The target is a bacterial four helix bundle protein.

Target sequence: MSNFRNLQIWQKSMTLTTNIYIATKNFPKEEIFTLTSQIRRSSISIPSNIAEGFGRDSNKEYLRFLNVSIASLFELQTQLEIGKNIEYLTELEFNKIYEDTRELERMLVSFIKKIKERD

Starting antibody Fv, with heavy (HC) and light (LC) chains each numbered sequentially: VH: EVQLVQSGAEVKKPGSSVKVSCKASGGTFRYYAFSWVRQAPGQGLEWMGAINPTFGTANYAQKFQGRVTITADESTSTAYMELSSLRSEDTAVYYCARSAGLSSWLEYWGQGTLVTVSS VL: NFMLTQPHSVSESPGKTVTISCTRSSGDIEYSTVQWYQQRPGSAPTTVIYEGTLRPSGVPDRFSGSIDSSSNSASLTISGLKTEDEADYYCQSADYSDTIIIFGGGTKLTVL

Structure prediction before any mutation:
């Protein structure tokens, strides 16, 4: 069985993606091809790149994909704050999901540091 | 309303095992991480480990690695903690707790289960 | 892993203000989430502060949390002390490299 599914960073990013789809479900329909799609794409990219990096032969390649995951997470945080500022998300909705992104960020940063220290 | 209801108090002999249950209500069980935290008489809180029921994976504090097993049964919305090779210093109140979203905040706590280990 | 160090006990008179410190031994506390729990005798802990500064619904605004990056510490401040505030208080954070939860040693608050 694939070992990447046991990674806490992968599991939490999968749950975050689910919560992002739920949180954006009632965004205005004019955003289907703009903000909504951008938020959802950024969220999907996080677990996707964690999994892809896990399959690489070297720590250098692993880190490259993990850095894409962190970059996608920062993009997602920005897009969520835009969603709050234009009132597509309430303050309560935003705070809940934004803190989830911060938790994942702390985990990813720590995981990347651990991988760097292996070599 | 979120509730975590734990099994009743137990008295055990040294060398035996104990299994404590934590039945969760309110919300979708598999979306939340469940932690186990113990507190010996007159002592502080000590995290033992947690499980993510969606992925069926648990992680443990190093002190308890090899002696603790944390499991979850989604069909009954119940988390379990089993501690083996009991010693007198394992006498404590054992709490289950549910995380807030993906965060490390233990938002909801069970009532606690007293486990007494005596000859 | 890191440690969270709290004073063993603090005391203060009703109506006054007390501050309980929580010092992190390594890694920047500013880049972590800190929770504060109140525990009365015989009861499970309950949250008074989460994410360093926020109060759950139902927690009075006389409870406040702060982060001081220069001393690498979190603080819980309770103003207008009441006798029902007498309890043990724990700070808590996470070690994200090992995905574990760490508690401070606890502080017994006595309201004289």
């Amino acid at each position: 069985m694939s070992n990447f599914r046991n990674l806490q960073i992968w599991q939490k990013s999968m749950t975050l993606t689910t919560n992002i789809y739920i949180a954006t479900k009632n965004f205005p329909k004019e955003e289907i091809f703009t903000l909504t799609s951008q938020i959802r794409r950024s969220s999907i990219s996080i677990p996707s790149n964690i999994a892809e990096g896990f399959g690489r032969d070297s720590n250098k390649e692993y880190l490259r994909f993990l850095n894409v995951s962190i970059a996608s997470l920062f993009e997602l945080q920005t897009q969520l704050e835009i969603g709050k500022n234009i009132e597509y998300l309430t303050e309560l909705e935003f705070n809940k999901i934004y803190e989830d992104t911060r938790e994942l960020e702390r985990m990813l940063v720590s995981f990347i540091k651990k991988i760097k220290e292996r070599d | 309303e979120v509730q975590l209801v734990q099994s009743g108090a137990e008295v055990k002999k040294p060398g035996s095992s104990v299994k404590v249950s934590c039945k969760a209500s309110g919300g979708t069980f598999r979306y939340y991480a469940f932690s186990w935290v113990r507190q010996a008489p007159g002592q502080g809180l000590e995290w033992m480990g947690a499980i993510n029921p969606t992925f069926g994976t648990a992680n443990y504090a190093q002190k308890f690695q090899g002696r603790v097993t944390i499991t979850a049964d989604e069909s009954t919305s119940t988390a379990y903690m089993e501690l083996s090779s009991l010693r007198s210093e394992d006498t404590a109140v054992y709490y289950c707790a549910r995380s807030a979203g993906l965060s490390s905040w233990l938002e909801y706590w069970g009532q606690g289960t007293l486990v007494t280990v005596s000859s | 892993n890191f440690m969270l160090t709290q004073p063993h006990s603090v005391s203060e008179s009703p109506g006054k203000t007390v501050t309980i410190s929580c010092t992190r031994s390594s890694g920047d506390i500013e880049y972590s989430t800190v929770q504060w729990y109140q525990q009365r005798p015989g009861s499970a802990p309950t949250t008074v502060i989460y994410e360093g500064t926020l109060r759950p619904s139902g927690v009075p605004d006389r409870f406040s949390g702060s982060i001081d990056s220069s001393s690498n510490s979190a603080s819980l401040t309770i103003s207008g002390l009441k006798t029902e505030d007498e309890a043990d208080y724990y700070c808590q954070s996470a070690d994200y490299s090992d995905t574990i939860i760490i508690f401070g040693g606890g502080t017994k608050l006595t309201v004289l």

All structures and outcomes here are computed predictions, not laboratory measurements.

The first variant changes HC F to I at position 55, T to H at 57 and S to V at 103. HC F55 rests against target W10 and Q11, HC T57 hydrogen bonds to Q11, and HC S103 grazes target D100 and E103. These mutations probably leave the binder holding the target far less tightly. No reliable pose emerges, so the cause is unclear.

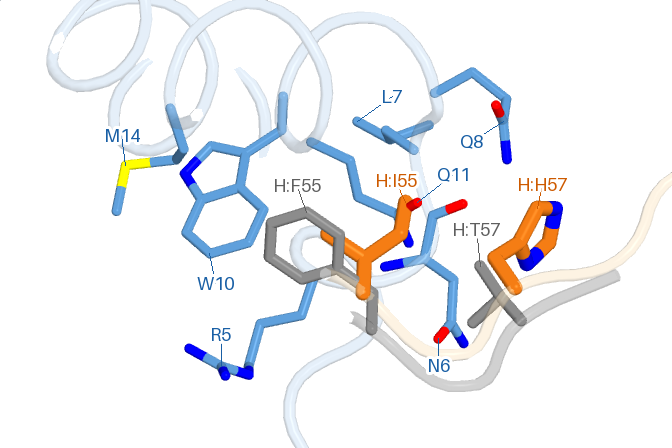
HC F to I at 55 and T to H at 57, overlaid on the earlier pose near target W10 and Q11, with old side chains gray, new ones orange and target residues blue. Dashes in these pictures mark polar contacts in a single prediction; the discussion ignores those that don't recur across predictions.

The next variant changes HC F to S at position 55 and LC Y to F at 96. HC F55 contacts target W10 and Q11, while LC Y96 hydrogen bonds to target E103 and lies against E103, R106 and M107. The prediction is a large regression from the starting design. The binder cannot be placed with confidence, and losing either the HC ring or the LC hydroxyl could be responsible.

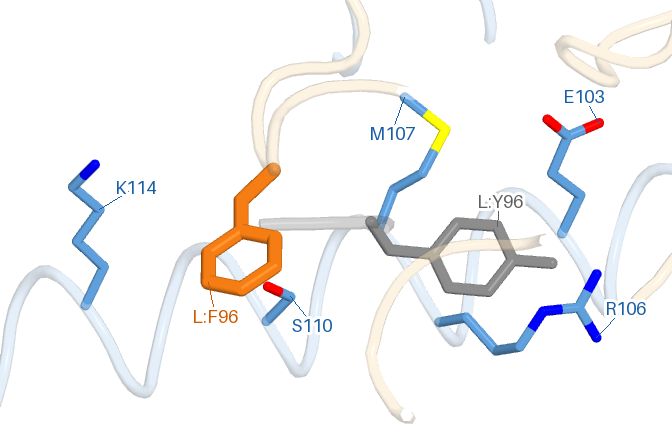
LC Y to F at 96, with target E103, R106 and M107.

HC N to I at position 52 replaces a residue that only brushes target Q11. The mutation is predicted to be strongly favorable and is carried forward. HC I52 packs against target K12, HC Y31 (through its backbone) and HC T57 gain hydrogen bonds to target T15 and N6 respectively, and HC N59 meets target Q8. Isoleucine plausibly suits the lysine's hydrocarbon stem and settles the surrounding loops.

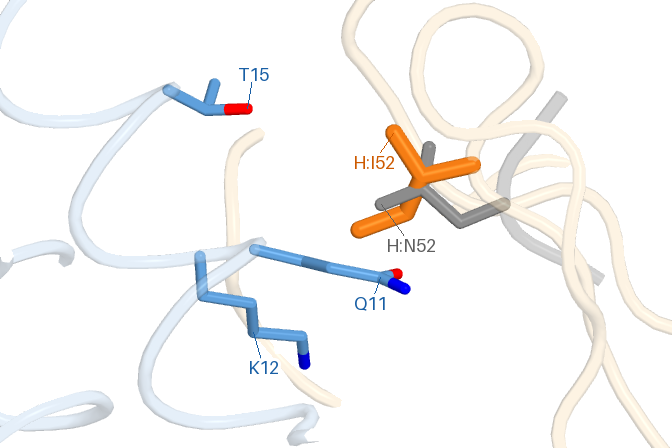
HC N to I at 52, with target Q11, K12 and T15.

LC T to H at position 33 accompanies LC Y to E at 96. The threonine skims target E99 and R106, and the tyrosine engages target E103, R106 and M107. The modelled interface is likely worse than that of the best design so far. LC H33 hydrogen bonds to target E103, but LC E96 packs only against target S110, and several HC contacts disappear. Replacing a ring with an acid near target E103 may be the cost.

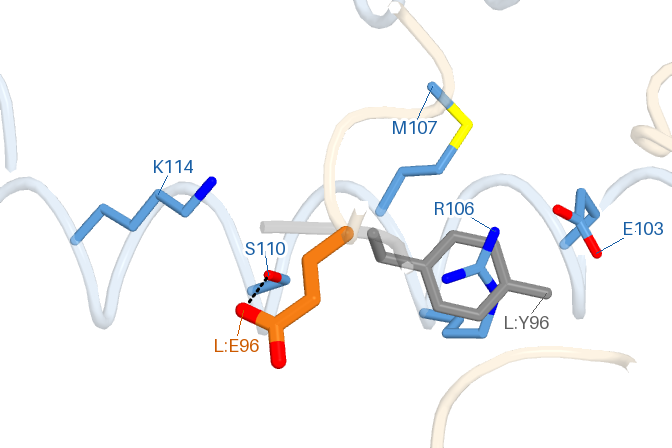
LC Y to E at 96, with target E103, R106 and S110.

LC T to K at position 99 alters a residue nestled against target Q8 and M107. Predicted affinity falls sharply. There is no dependable pose to inspect, but lysine may be too long here, or repelled by the target's nearby basic residues.

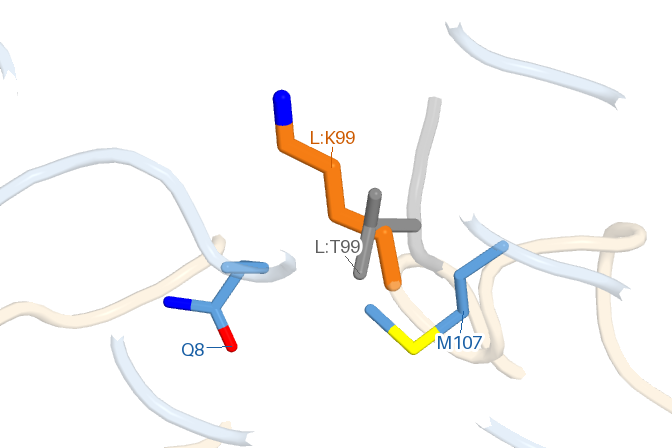
LC T to K at 99, overlaid on the earlier pose near target Q8 and M107.

Another variant combines HC Y to T at position 31, HC I to L at 52 and LC Y to W at 96. The old residues touch, respectively, target T15 and T18, target K12, and the patch around target E103. Binding is predicted to be much weaker. LC W96 preserves the tyrosine's contacts, but HC T31 scarcely reaches the target, HC L52 shifts to target Q11, and HC T57 loses its bond to target N6. This suggests the HC mutations are responsible, though neither is isolated.

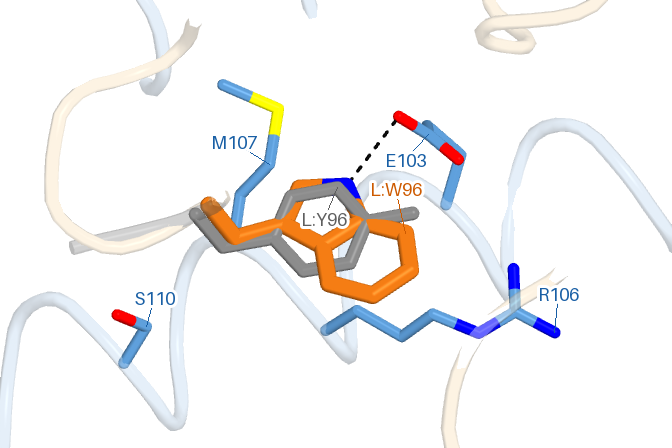
LC Y to W at 96, with target E103, R106 and M107.

HC Y to H at position 31 and F to V at 55 come with LC S to N at 97. HC Y31 touches target T15 and T18, HC F55 covers target W10, Q11 and M14, and the LC S97 backbone bonds to target S110. The computed result is a large step back from the best design so far. No credible pose is found, although lost aromatic packing is a plausible cause.

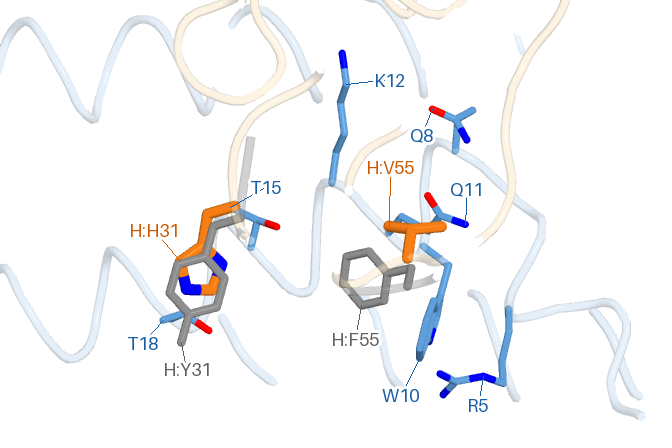
HC Y to H at 31 and F to V at 55, overlaid on the earlier pose near target W10, Q11, T15 and T18.

HC S to N at position 103 changes a residue in only faint contact with target D100 and E103. Its predicted effect is strongly unfavorable, and the pose becomes uncertain. The contacts do not explain this, but serine may support the shape of its loop.

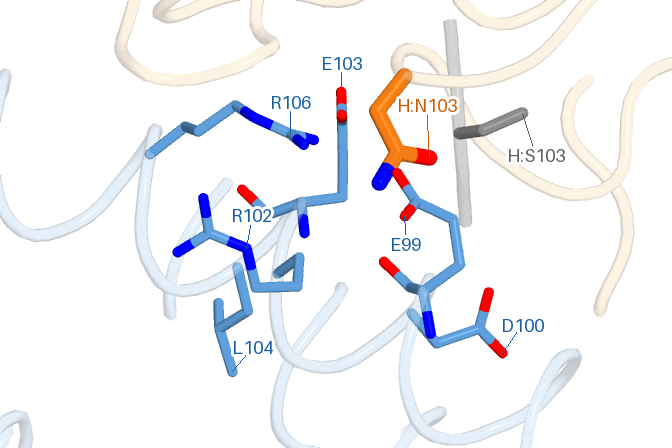
HC S to N at 103, overlaid on the earlier pose near target D100 and E103.

HC F to Y at position 55 is paired with LC Y to D at 31. HC F55 lies on target W10, Q11 and M14, and the LC Y31 backbone bonds to target R106. The modelled interface is likely better, and both mutations join HC I52 in the best design so far. HC Y55 keeps the packing and adds hydrogen bonds to the target's Q11 backbone and T15 backbone and side chain, while LC D31 hardly reaches R106. The added hydroxyl seems the likelier contributor.

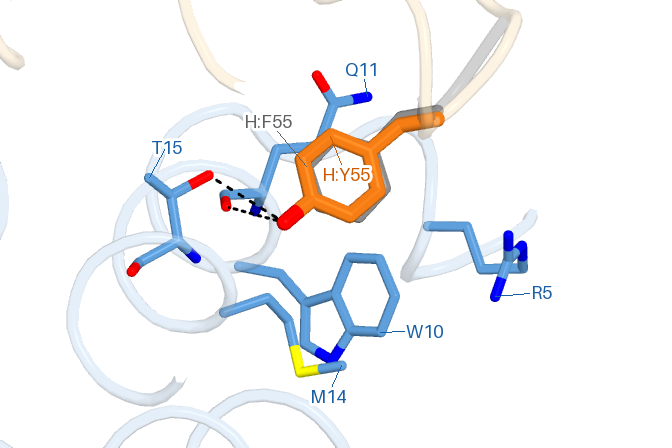
HC F to Y at 55, with target W10, Q11, M14 and T15.

HC L to F at position 102 comes with LC E to L at 51. HC L102 sits among target K12, T15, L16 and D100, with backbone bonds to K12 and D100, while LC E51 lies near the like-charged target E99. Expected affinity drops steeply. LC L51 packs against that glutamate, but HC F102 loses the K12 bond, HC Y55 loses its bonds to the target backbone, and HC Y32 releases target N19. The bulkier ring may push neighboring loops out of position.

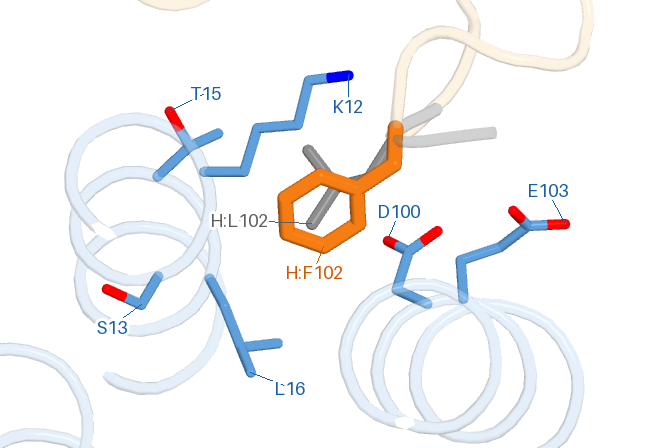
HC L to F at 102, with target K12, T15, L16 and D100.

HC S to K at position 103 replaces a serine that now skims target K12 and E103. The binder is predicted to hold less tightly, even though HC K103 forms a salt bridge with target E99. Serine's possible role in shaping the loop may outweigh the new charge pair.

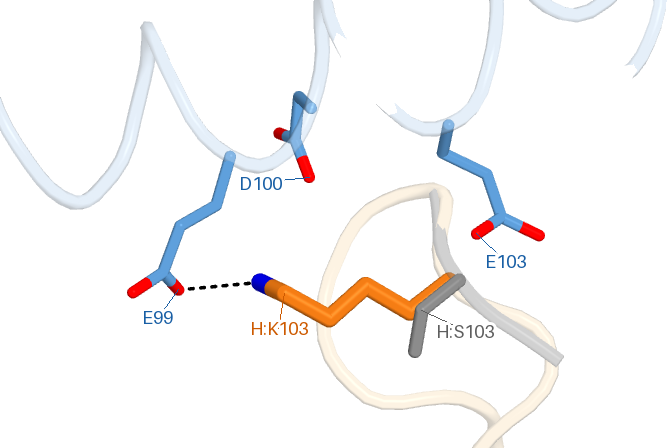
HC S to K at 103, with target E99, D100 and E103.

HC Y to T at position 55 and S to A at 103 replace the ring on target W10, Q11 and M14 and the serine near target K12 and E103. This is computed to be a large regression, with no trustworthy pose. Loss of the tyrosine's packing and hydrogen bonds could explain it, as could a disturbed loop.

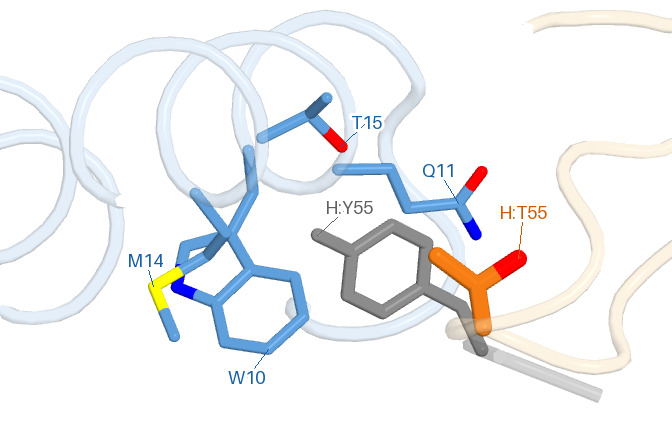
HC Y to T at 55, with target W10, Q11, M14 and T15.

HC Y to E at position 32 joins LC L to K at 54 and LC T to E at 99. HC Y32 hydrogen bonds to target N19, LC L54 has no stable contact, and LC T99 touches target Q8. The combination is predicted to be favorable, and all three are kept. LC K54 forms a salt bridge with target E99, and LC E99 adds a bond to the target's Q8 backbone. These gains apparently outweigh the loss of the N19 contact and of the HC Y31 bond to target T15.

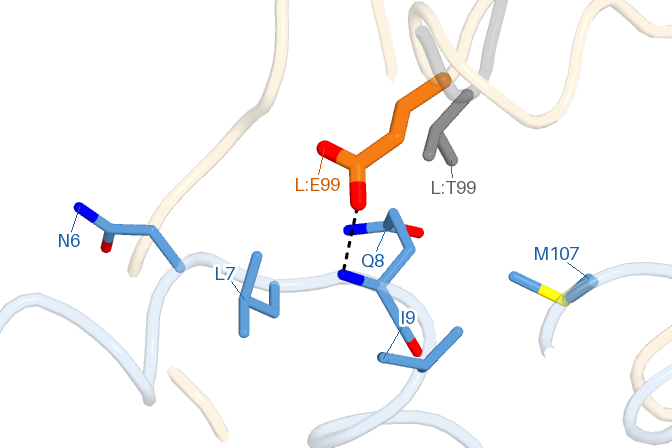
LC T to E at 99, with target Q8, I9 and M107.

A further variant changes HC Y to E at position 55, T to S at 57 and S to R at 104. HC Y55 engages target W10, Q11, M14 and T15, HC T57 bonds to target N6 and Q11, and HC S104 brushes target E103. The modelled interface is likely far worse than that of the best design so far. HC E55 and HC R104 form salt bridges with target K12 and E103 respectively, but these seem not to repay the lost ring packing and hydrogen bonds.

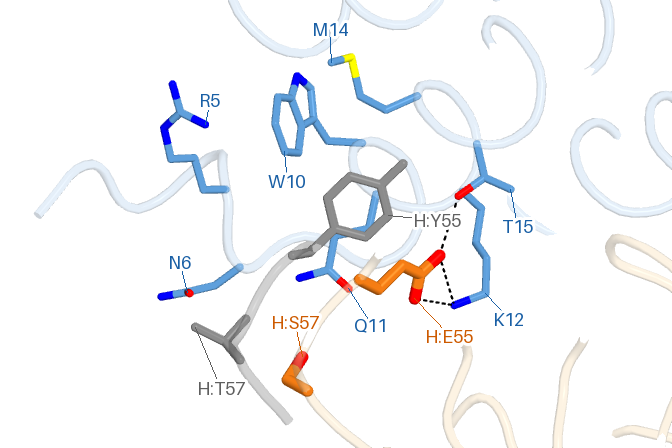
HC Y to E at 55 and T to S at 57, with target N6, W10, Q11 and K12.

The best design overall carries HC E32, I52 and Y55 with LC D31, K54 and E99. Its interface is confidently modelled and is predicted to be far better than the starting one.

Final sequence: VH: EVQLVQSGAEVKKPGSSVKVSCKASGGTFRYEAFSWVRQAPGQGLEWMGAIIPTYGTANYAQKFQGRVTITADESTSTAYMELSSLRSEDTAVYYCARSAGLSSWLEYWGQGTLVTVSS VL: NFMLTQPHSVSESPGKTVTISCTRSSGDIEDSTVQWYQQRPGSAPTTVIYEGTKRPSGVPDRFSGSIDSSSNSASLTISGLKTEDEADYYCQSADYSDEIIIFGGGTKLTVL

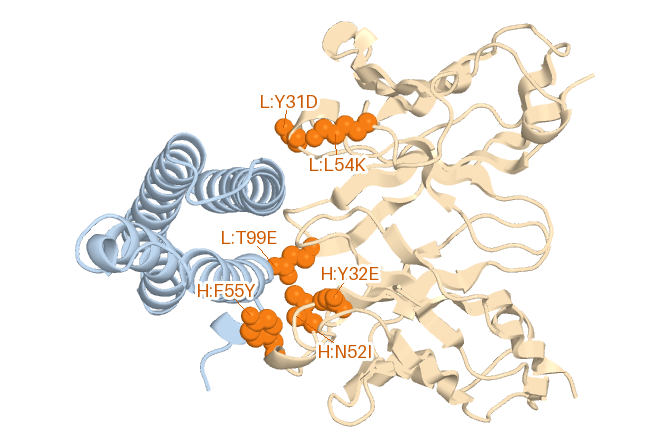
The final complex, with the target pale blue, the binder pale orange and side chains that differ from the start as orange spheres.

The predictions favor an aromatic ring at HC 55, preferably tyrosine, against target W10, Q11 and M14, with isoleucine at HC 52 beside target K12 and leucine at HC 102 between target L16 and D100. They also favor keeping tyrosine at HC 31 and LC 96, and threonine at HC 57 for its bonds to target N6 and Q11. Lysine at LC 54 and glutamate at LC 99 appear to suit target E99 and Q8 respectively, although most of these preferences rest on combined mutations.

Single mutations argue against lysine at LC 99 and against asparagine or lysine in place of HC S103, however little that serine touches the target. More broadly, the predictions disfavor trading established packing and hydrogen bonds for new salt bridges.